# Side-chain choices for a minibinder against a YhcG N-terminal domain

A surface that mixes hydrocarbon side chains with charged ones poses a chemical problem: a binder must cover the greasy parts without stripping water from any charge it cannot pair. Here the surface belongs to a YhcG N-terminal domain-containing protein from Comamonadaceae, and its partner is a helical minibinder of 67 residues.

Target sequence: MEPTNRAPQPSASSTSGAGAGTPPAGLPNPLLAEVRQLIDAARQRVASAVNAELTQLYWHIGRRISAELLQGQRGTYGQQVAELARQLTADFGKGWSEQQLRHCLRLVDTFPDEQILSTVRREWSWSHLKALIYIEDPLKRDFYLAICRVERWGVRQLQERINPLLVERTAISKKPEAIQTLNAFRP

Starting design: QSDLEHFKENFDLFALFQEFADLVEEDEDGASIEELLERFLDENGFSDDERKVMYRMLRFFYGDELQ

Predicted structure:
């Protein structure tokens, strides 16, 4: 699962075989395709390693916030999450909104067992997880986790399968903020 | 410092870069990927330091598409 590198596929065409008439134009197509594949594999490994780090952090943040809610209780915790988001945004920038912190809480609700999270975090970008953690039916969620791994769906493909009408309404309705658009629907 | 180590230190920006990359797959208006990143960065208020990180990611992941 490495959707961030929708790098150009080496649609290396077999038609560039030994060209009649083209002098020593360049490297053989099989060599170029193999080098491109090695580069893409390295890019995928980097994306996977970084995704594991950020998902682990988001889970621990969600655990810590959730534990605080259980301890104290109550009516003010929504305001505490909003204030934390404001301070984190001031310190660390985009990506620390109140909605992002609520996604972290949902992540913990969905995967309270760290062993299950450790498998999921290696395979999925945060964008994939955001789509999956809001599926209410655990059997349906497990089904999409399994299929998405085998088929290597990007985020957009996953969203289309979960909620095809949402994709169409977004294309018609138009632009939210660019980050919101990237966050919600696109692989 | 290796690219991997640098990106791990900036994983929150990496998450935003992945969201940008998803947008790029949908955009077919002929803008270069560099123009698309500039637009993304401008629209979302990235600091100069954050921009440097995002451009390093662009170069690593899309270097073969830069002019």

All structures and outcomes here are computed, and none has been checked by experiment. Each step makes one or more swaps in the working design, the best variant so far. Target residues are labelled as such, and all others are the binder's.

Step 1. Problem: Do Lys8Leu, Ala21Leu and Asp64Pro make the binder bind better? Solution: No, predicted binding falls, and the swaps are dropped. Lys8 in helix 1 forms a salt bridge with target Glu53, and Asp64 in helix 4 forms one with target Arg43, while Ala21 in helix 2 has no steady partner. The variant cannot be placed reliably on the target. Losing both charges may matter, but the effects cannot be separated.

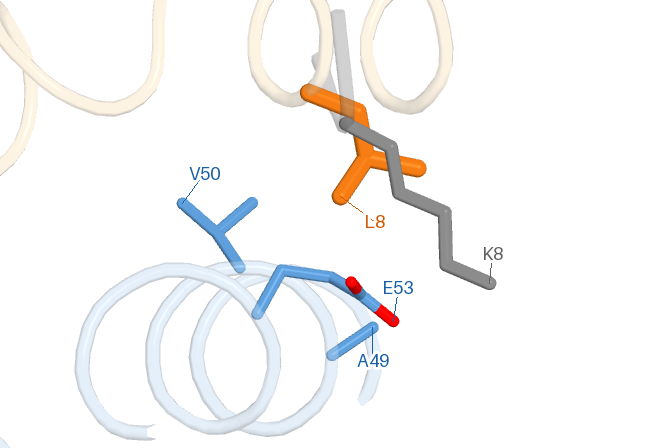
Lys8Leu beside target Ala49, Val50 and Glu53, with the old side chain gray, the new one orange and target residues blue. Each close-up shows one of several predicted models, with close polar atoms joined by dashes; the discussion ignores those that don't recur across predictions.

Step 2. Problem: Is Asp12Pro an upgrade over the working design? Solution: No, it is predicted to be a sideways move, and Asp12 stays. In helix 2, aspartate only grazes target Tyr58, Phe92 and Trp96. Proline settles against target Trp96 and the binder shifts, with no net gain.

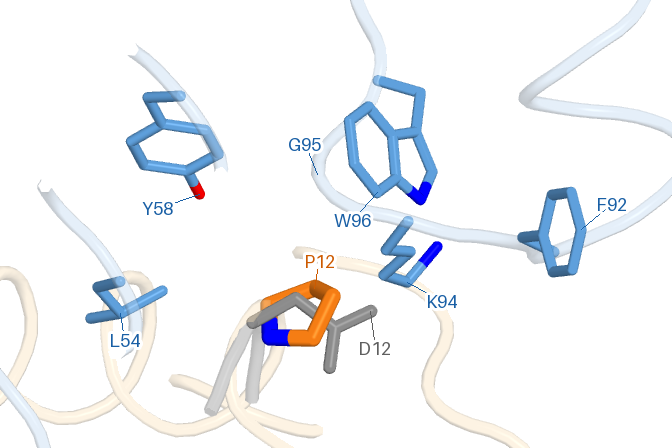
Asp12Pro near target Tyr58, Phe92 and Trp96.

Step 3. Problem: Would Lys8Met, Ala15Met and Glu25Gln make binding worse or better? Solution: Worse, by prediction, so none is kept. Lys8 gives up its bridge to target Glu53, and Glu25 in helix 2 its bridge to target Arg6. Ala15, which brushes target Leu54 and Tyr58, becomes much bulkier. No dependable arrangement emerges, and either lost charge pairing or crowding could be responsible.

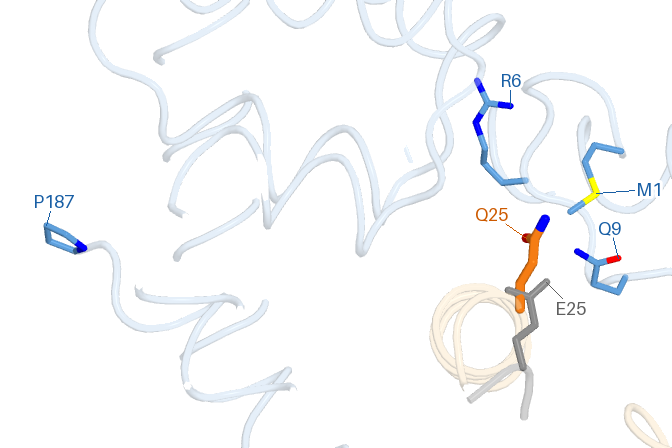
Glu25Gln near target Arg6 and Gln9.

Step 4. Problem: Do Phe14Asn, Phe20Thr and Glu26Arg improve binding? Solution: No, the modelled binding is weaker, and the working design stands. All three lie in helix 2. Phe14 covers target Ala47, Val50 and Leu54, Glu26 pairs with target Arg156, and Phe20 has no lasting target contact. The new contacts are uncertain, but asparagine probably suits that greasy patch poorly, and arginine would face a like charge.

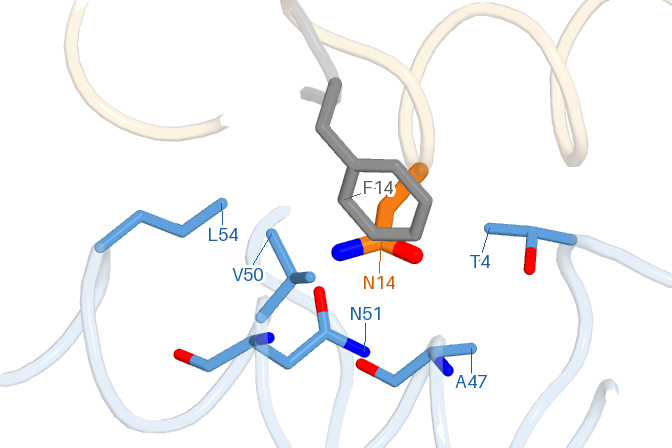
Phe14Asn, overlaid on the earlier pose, with target Ala47, Val50 and Leu54.

Step 5. Problem: Is Leu23Val an upgrade? Solution: No, it is a predicted downgrade, and leucine remains. Leu23 in helix 2 makes no steady target contact and the variant's placement is unclear, so contacts do not explain the loss. Valine's branching close to the backbone may unsettle the helix.

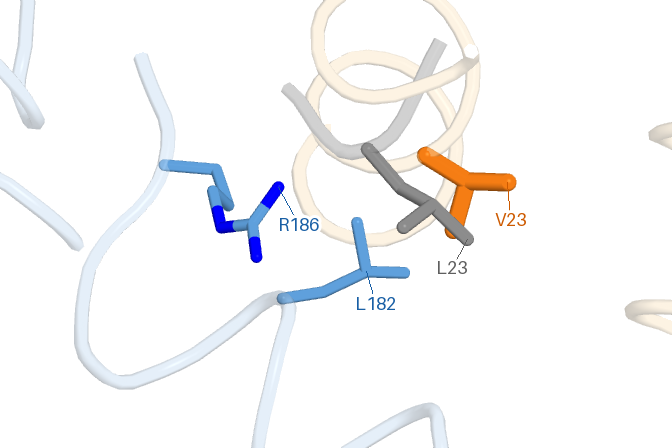
Leu23Val, overlaid on the earlier pose, with target Leu182 and Arg186.

Step 6. Problem: Would Asp22Tyr, Glu26Gly and Phe61Tyr weaken or strengthen binding? Solution: They are predicted to weaken it and are discarded. Asp22 in helix 2 skims target Ser127 and Val155, Glu26 bridges to target Arg156, and Phe61 in helix 4 leans on target Arg43. The variant finds no clear seat. Glycine removes a charge and loosens helices, making it a suspect, though either tyrosine could contribute.

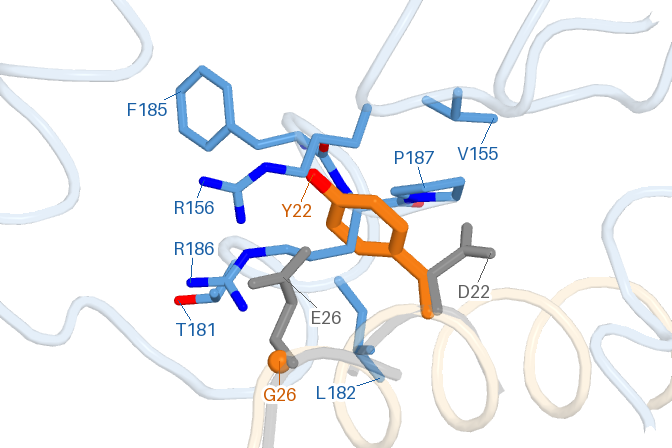
Asp22Tyr and Glu26Gly, overlaid on the earlier pose, with target Val155 and Arg156.

Step 7. Problem: Does Tyr62Val make the binder bind better? Solution: No, computed binding drops, so tyrosine stays. Tyr62 in helix 4 scarcely reaches target Arg6, and the variant has no trustworthy placement. So faint a contact leaves the result unexplained.

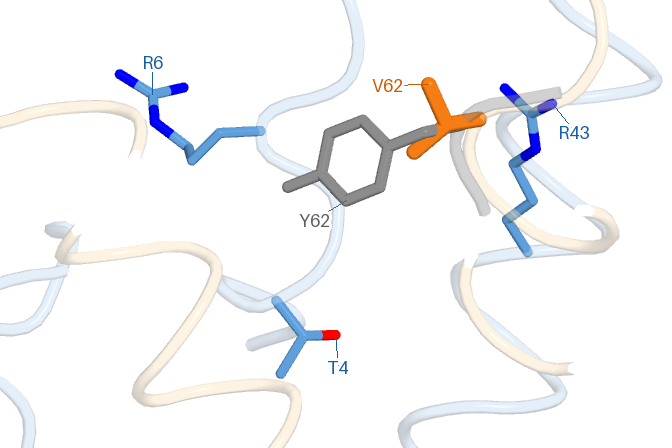
Tyr62Val, overlaid on the earlier pose, with target Arg6 and Arg43.

Step 8. Problem: Are Phe20Val, Glu50Leu and Phe60Arg an upgrade? Solution: No, they are a predicted downgrade and are set aside. Phe20 and Glu50, the latter in helix 4, lack steady partners on the target. Phe60, also in helix 4, rests on target Arg43 and Val46, and its backbone hydrogen-bonds to that arginine. The new geometry is unresolved. A positive charge there may be repelled, and the other swaps could disturb the binder's fold.

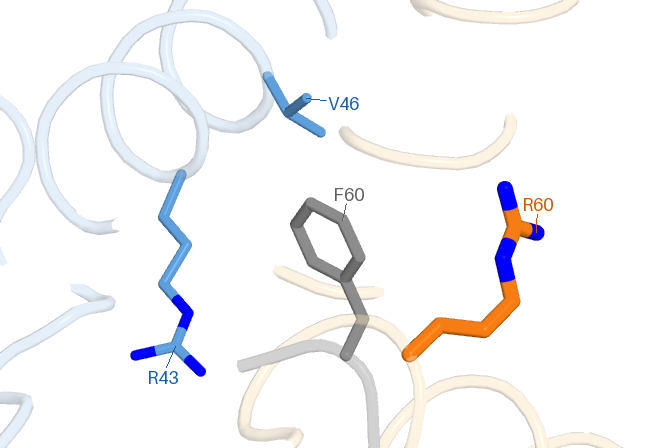
Phe60Arg, overlaid on the earlier pose, with target Arg43 and Val46.

Step 9. Problem: Would Asp22Leu make binding worse or better? Solution: Far better, by prediction, and it enters the working design. Where aspartate hardly meets target Ser127 and Val155, leucine packs against target Val155 and Asn183. The binder shifts, so that Phe11 in helix 2 gains target Tyr58 and Trp96, and Glu50 hydrogen-bonds to the backbone of target Lys94. Leucine probably covers the valine without the cost of burying a charge. Tyrosine in step 6 came with other swaps, so its own merit is unknown.

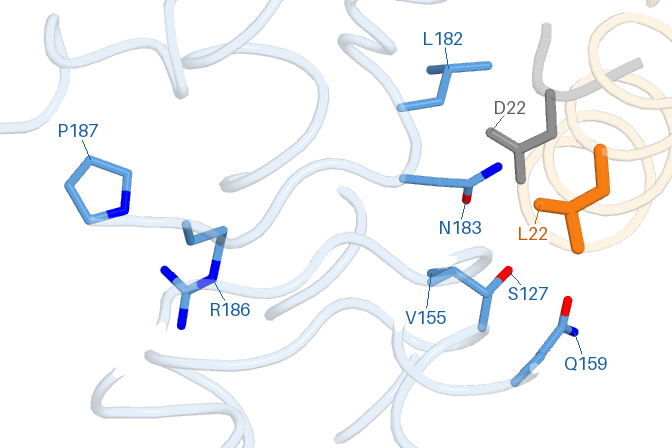
Asp22Leu near target Ser127, Val155 and Asn183.

Step 10. Problem: Do Asp12Ala, Ala21Gln and Glu50Gly improve binding? Solution: No, predicted binding falls steeply, and all are dropped. In the working design, Asp12 now lies against target Gly95 and Trp96, hydrogen-bonding to the latter. Ala21 meets target Leu182, and Glu50 holds target Lys94. The variant cannot be positioned with confidence. Trimming two side chains that grip the same target loop is a plausible cause, as is crowding by glutamine.

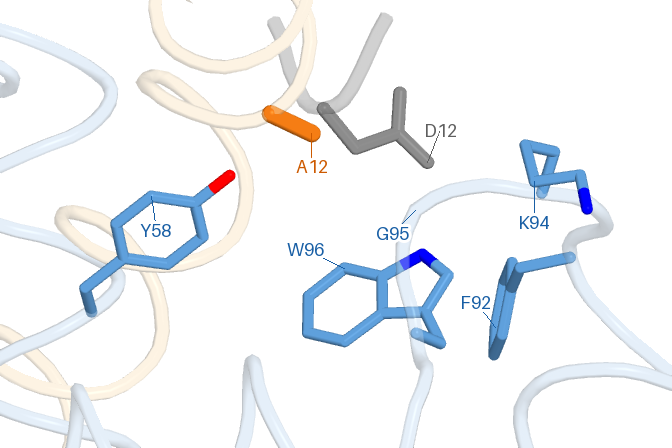
Asp12Ala, overlaid on the earlier pose, with target Lys94, Gly95 and Trp96.

Step 11. Problem: Are Asp12Glu, Gln18Asn and Glu28Asp an upgrade? Solution: No, they are a large predicted downgrade and are not kept. Asp12 fits against target Gly95 and Trp96, Gln18 in helix 2 makes hydrogen bonds with target Asn51, Leu182 and Asn183, and the loop residue Glu28 touches target Ser173. Each swap preserves the chemical group but alters its reach by one carbon. Although the new contacts are unknown, this suggests that length matters at one or more of these positions.

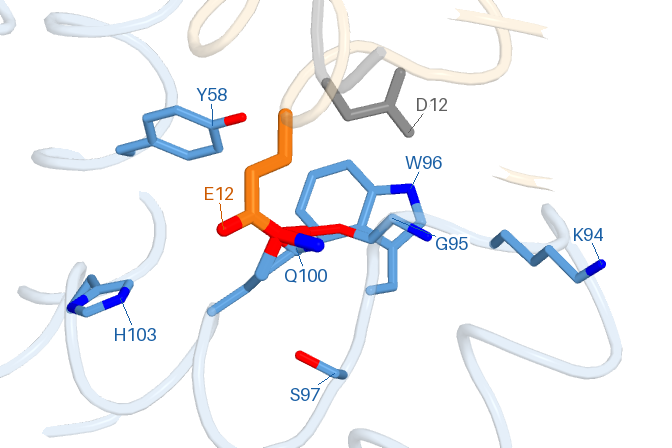
Asp12Glu near target Tyr58, Gly95 and Trp96.

Step 12. Problem: Would Asp12Pro make the present working design worse or better? Solution: Far better, as modelled, and it is carried forward. Proline keeps the packing against target Gly95 and Trp96 while giving up the hydrogen bond, and the backbone of the loop residue Gly45 gains a bond to target Lys94. A rigid, nonpolar ring may suit both the tryptophan and this place early in helix 2. The same swap is neutral in step 2, so its benefit appears to depend on Leu22, perhaps through the way that residue seats the binder.

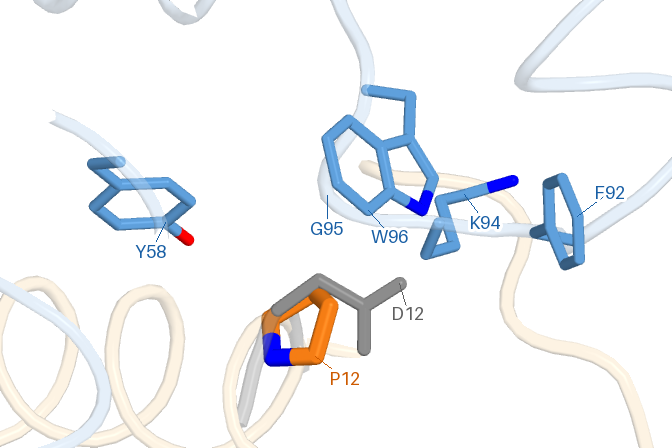
Asp12Pro beside target Lys94, Gly95 and Trp96.

Step 13. Problem: Does Asp29Ser make the binder bind better? Solution: No, predicted binding stays about the same, and Asp29 remains. The binder shifts, but neither side chain at this loop position engages the target steadily, which fits the lack of effect.

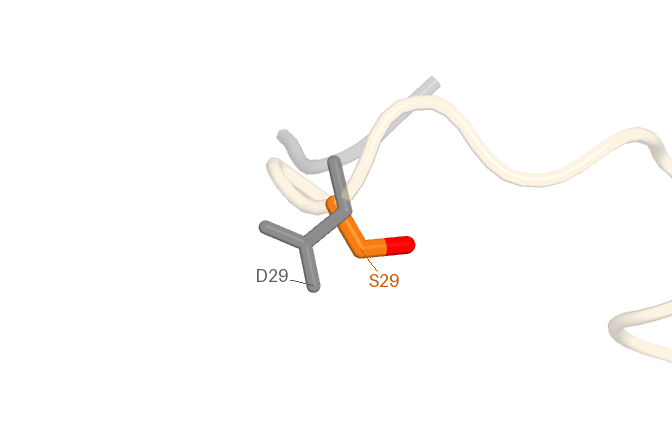
Asp29Ser, with no target residue close enough to draw.

Step 14. Problem: Are Phe11Leu, Gln18Glu and Glu19Asp an upgrade? Solution: Yes, they are a predicted upgrade, and all three join the working design. Leu11 retains target Leu54 and Leu57, trading target Tyr58 and Trp96 for target Glu53. Glu18 keeps the hydrogen bond to target Asn51, touches target Pro8, and adds bonds to the side chain and backbone of target Ser127. Asp19 preserves the salt bridge to target Lys130. As the binder shifts, Ala15 takes over from Phe14 at target Leu54, while Lys8 loses target Ala49 and its bridge to target Glu53. The carboxylate at position 18 is a good hydrogen-bond acceptor, but no single swap can claim the gain.

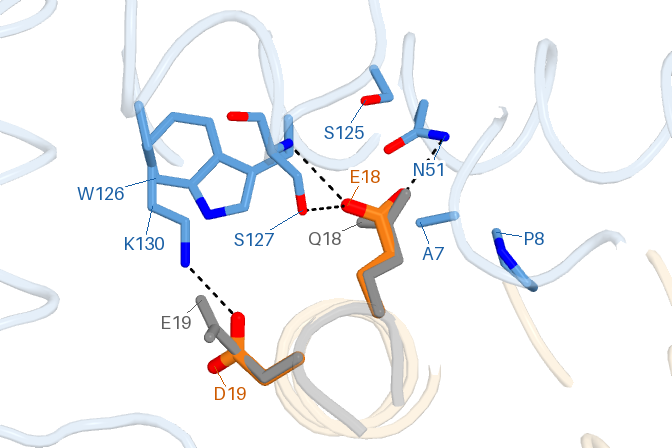
Gln18Glu and Glu19Asp near target Asn51, Ser127 and Lys130.

Step 15. Problem: Would Tyr62Phe, Asp64Pro and Glu65Asp make binding worse or better? Solution: Neither, by prediction, so the working design stands. The binder shifts, and position 62 exchanges packing against target Pro10 for a light touch on target Arg43. Pro64 only grazes that arginine, losing the salt bridge, and position 65 has no steady partner either way. This end of helix 4 seems tolerant, which argues against blaming step 1 on Asp64Pro alone.

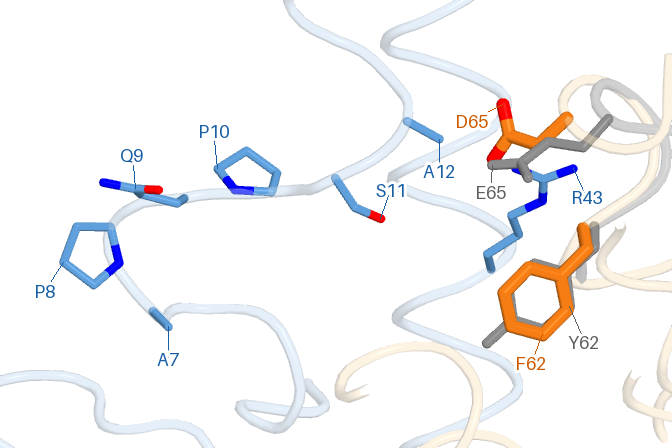
Tyr62Phe and Glu65Asp near target Pro10 and Arg43.

Step 16. Problem: Does Tyr62His improve binding? Solution: No, computed binding is about level, and tyrosine stays. The binder shifts, with histidine leaving target Pro10 and just reaching target Arg43. Taken with steps 7 and 15, this hints that a ring matters more here than any particular contact, although valine is tested in an earlier design.

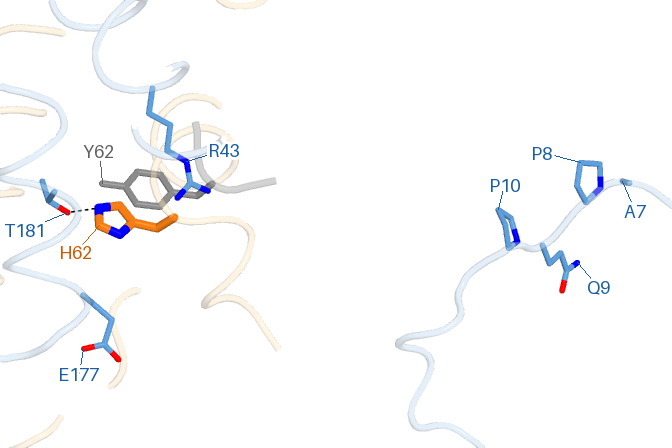
Tyr62His near target Pro8, Pro10 and Arg43.

Step 17. Problem: Are Glu18Gln, Asp29Ser and Glu65Gln an upgrade? Solution: No, they are a predicted sideways move and are not adopted. Gln18 keeps the hydrogen bonds to target Asn51 and Ser127, and touches target Phe185 in place of target Pro8. Ser29 stays free, while Gln65 meets target Gln180. With the accompanying shift, Lys8 regains target Ala49 and Phe14 reaches target Asn51. Hydrogen bonding at position 18 may therefore count for more than charge.

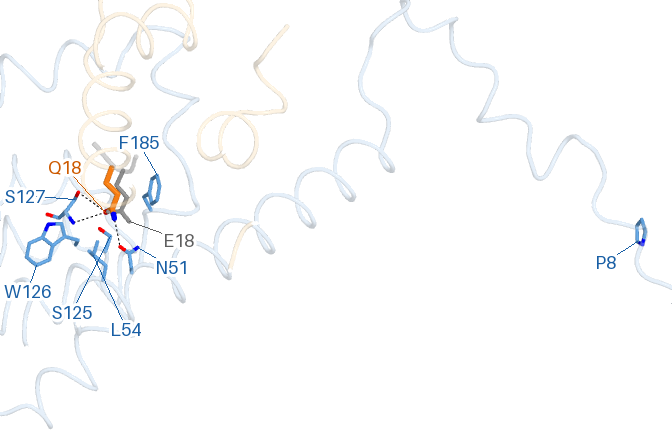
Glu18Gln near target Asn51, Ser127 and Phe185.

The best design overall is that of step 14, predicted to bind far better than the start. It carries Phe11Leu, Asp12Pro, Gln18Glu, Glu19Asp and Asp22Leu.

Final design: QSDLEHFKENLPLFALFEDFALLVEEDEDGASIEELLERFLDENGFSDDERKVMYRMLRFFYGDELQ

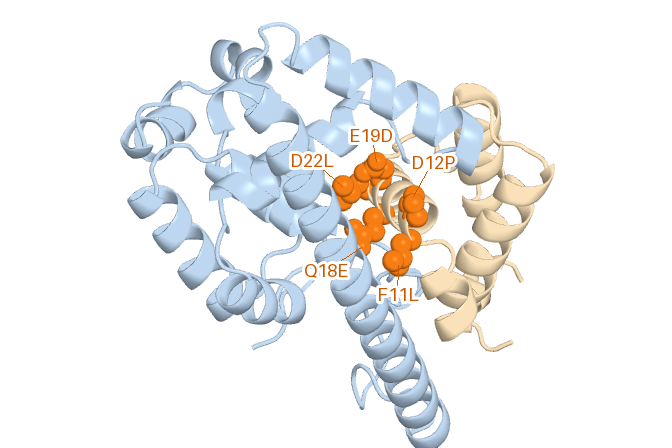
The whole final complex, with the target pale blue, the binder pale orange and side chains that differ from the start as orange spheres.

The predictions favor a binder that lays nonpolar side chains along the target helix running from Val46 to Leu57, using its own Phe7, Leu11, Phe14 and Ala15, with Phe60 and Phe61 around target Arg43. The clearest individual preferences are leucine at 22, against target Val155, and, with that in place, proline at 12, against target Gly95 and Trp96.

Around this packing, they favor glutamate or glutamine at 18 for target Asn51 and Ser127, and acids at 19 and 26 for target Lys130 and Arg156. Target Lys94 is held by Leu13, Leu16, Phe46 and Glu50, along with the backbones of Asn44 and Gly45. Positions 29, 64 and 65 appear permissive. The predictions argue against valine at 23 or 62. On the weaker evidence of combined swaps, they also discourage a small polar residue at 14, arginine facing the target's arginines, glycine at 26 or 50, and a shorter side chain at 18.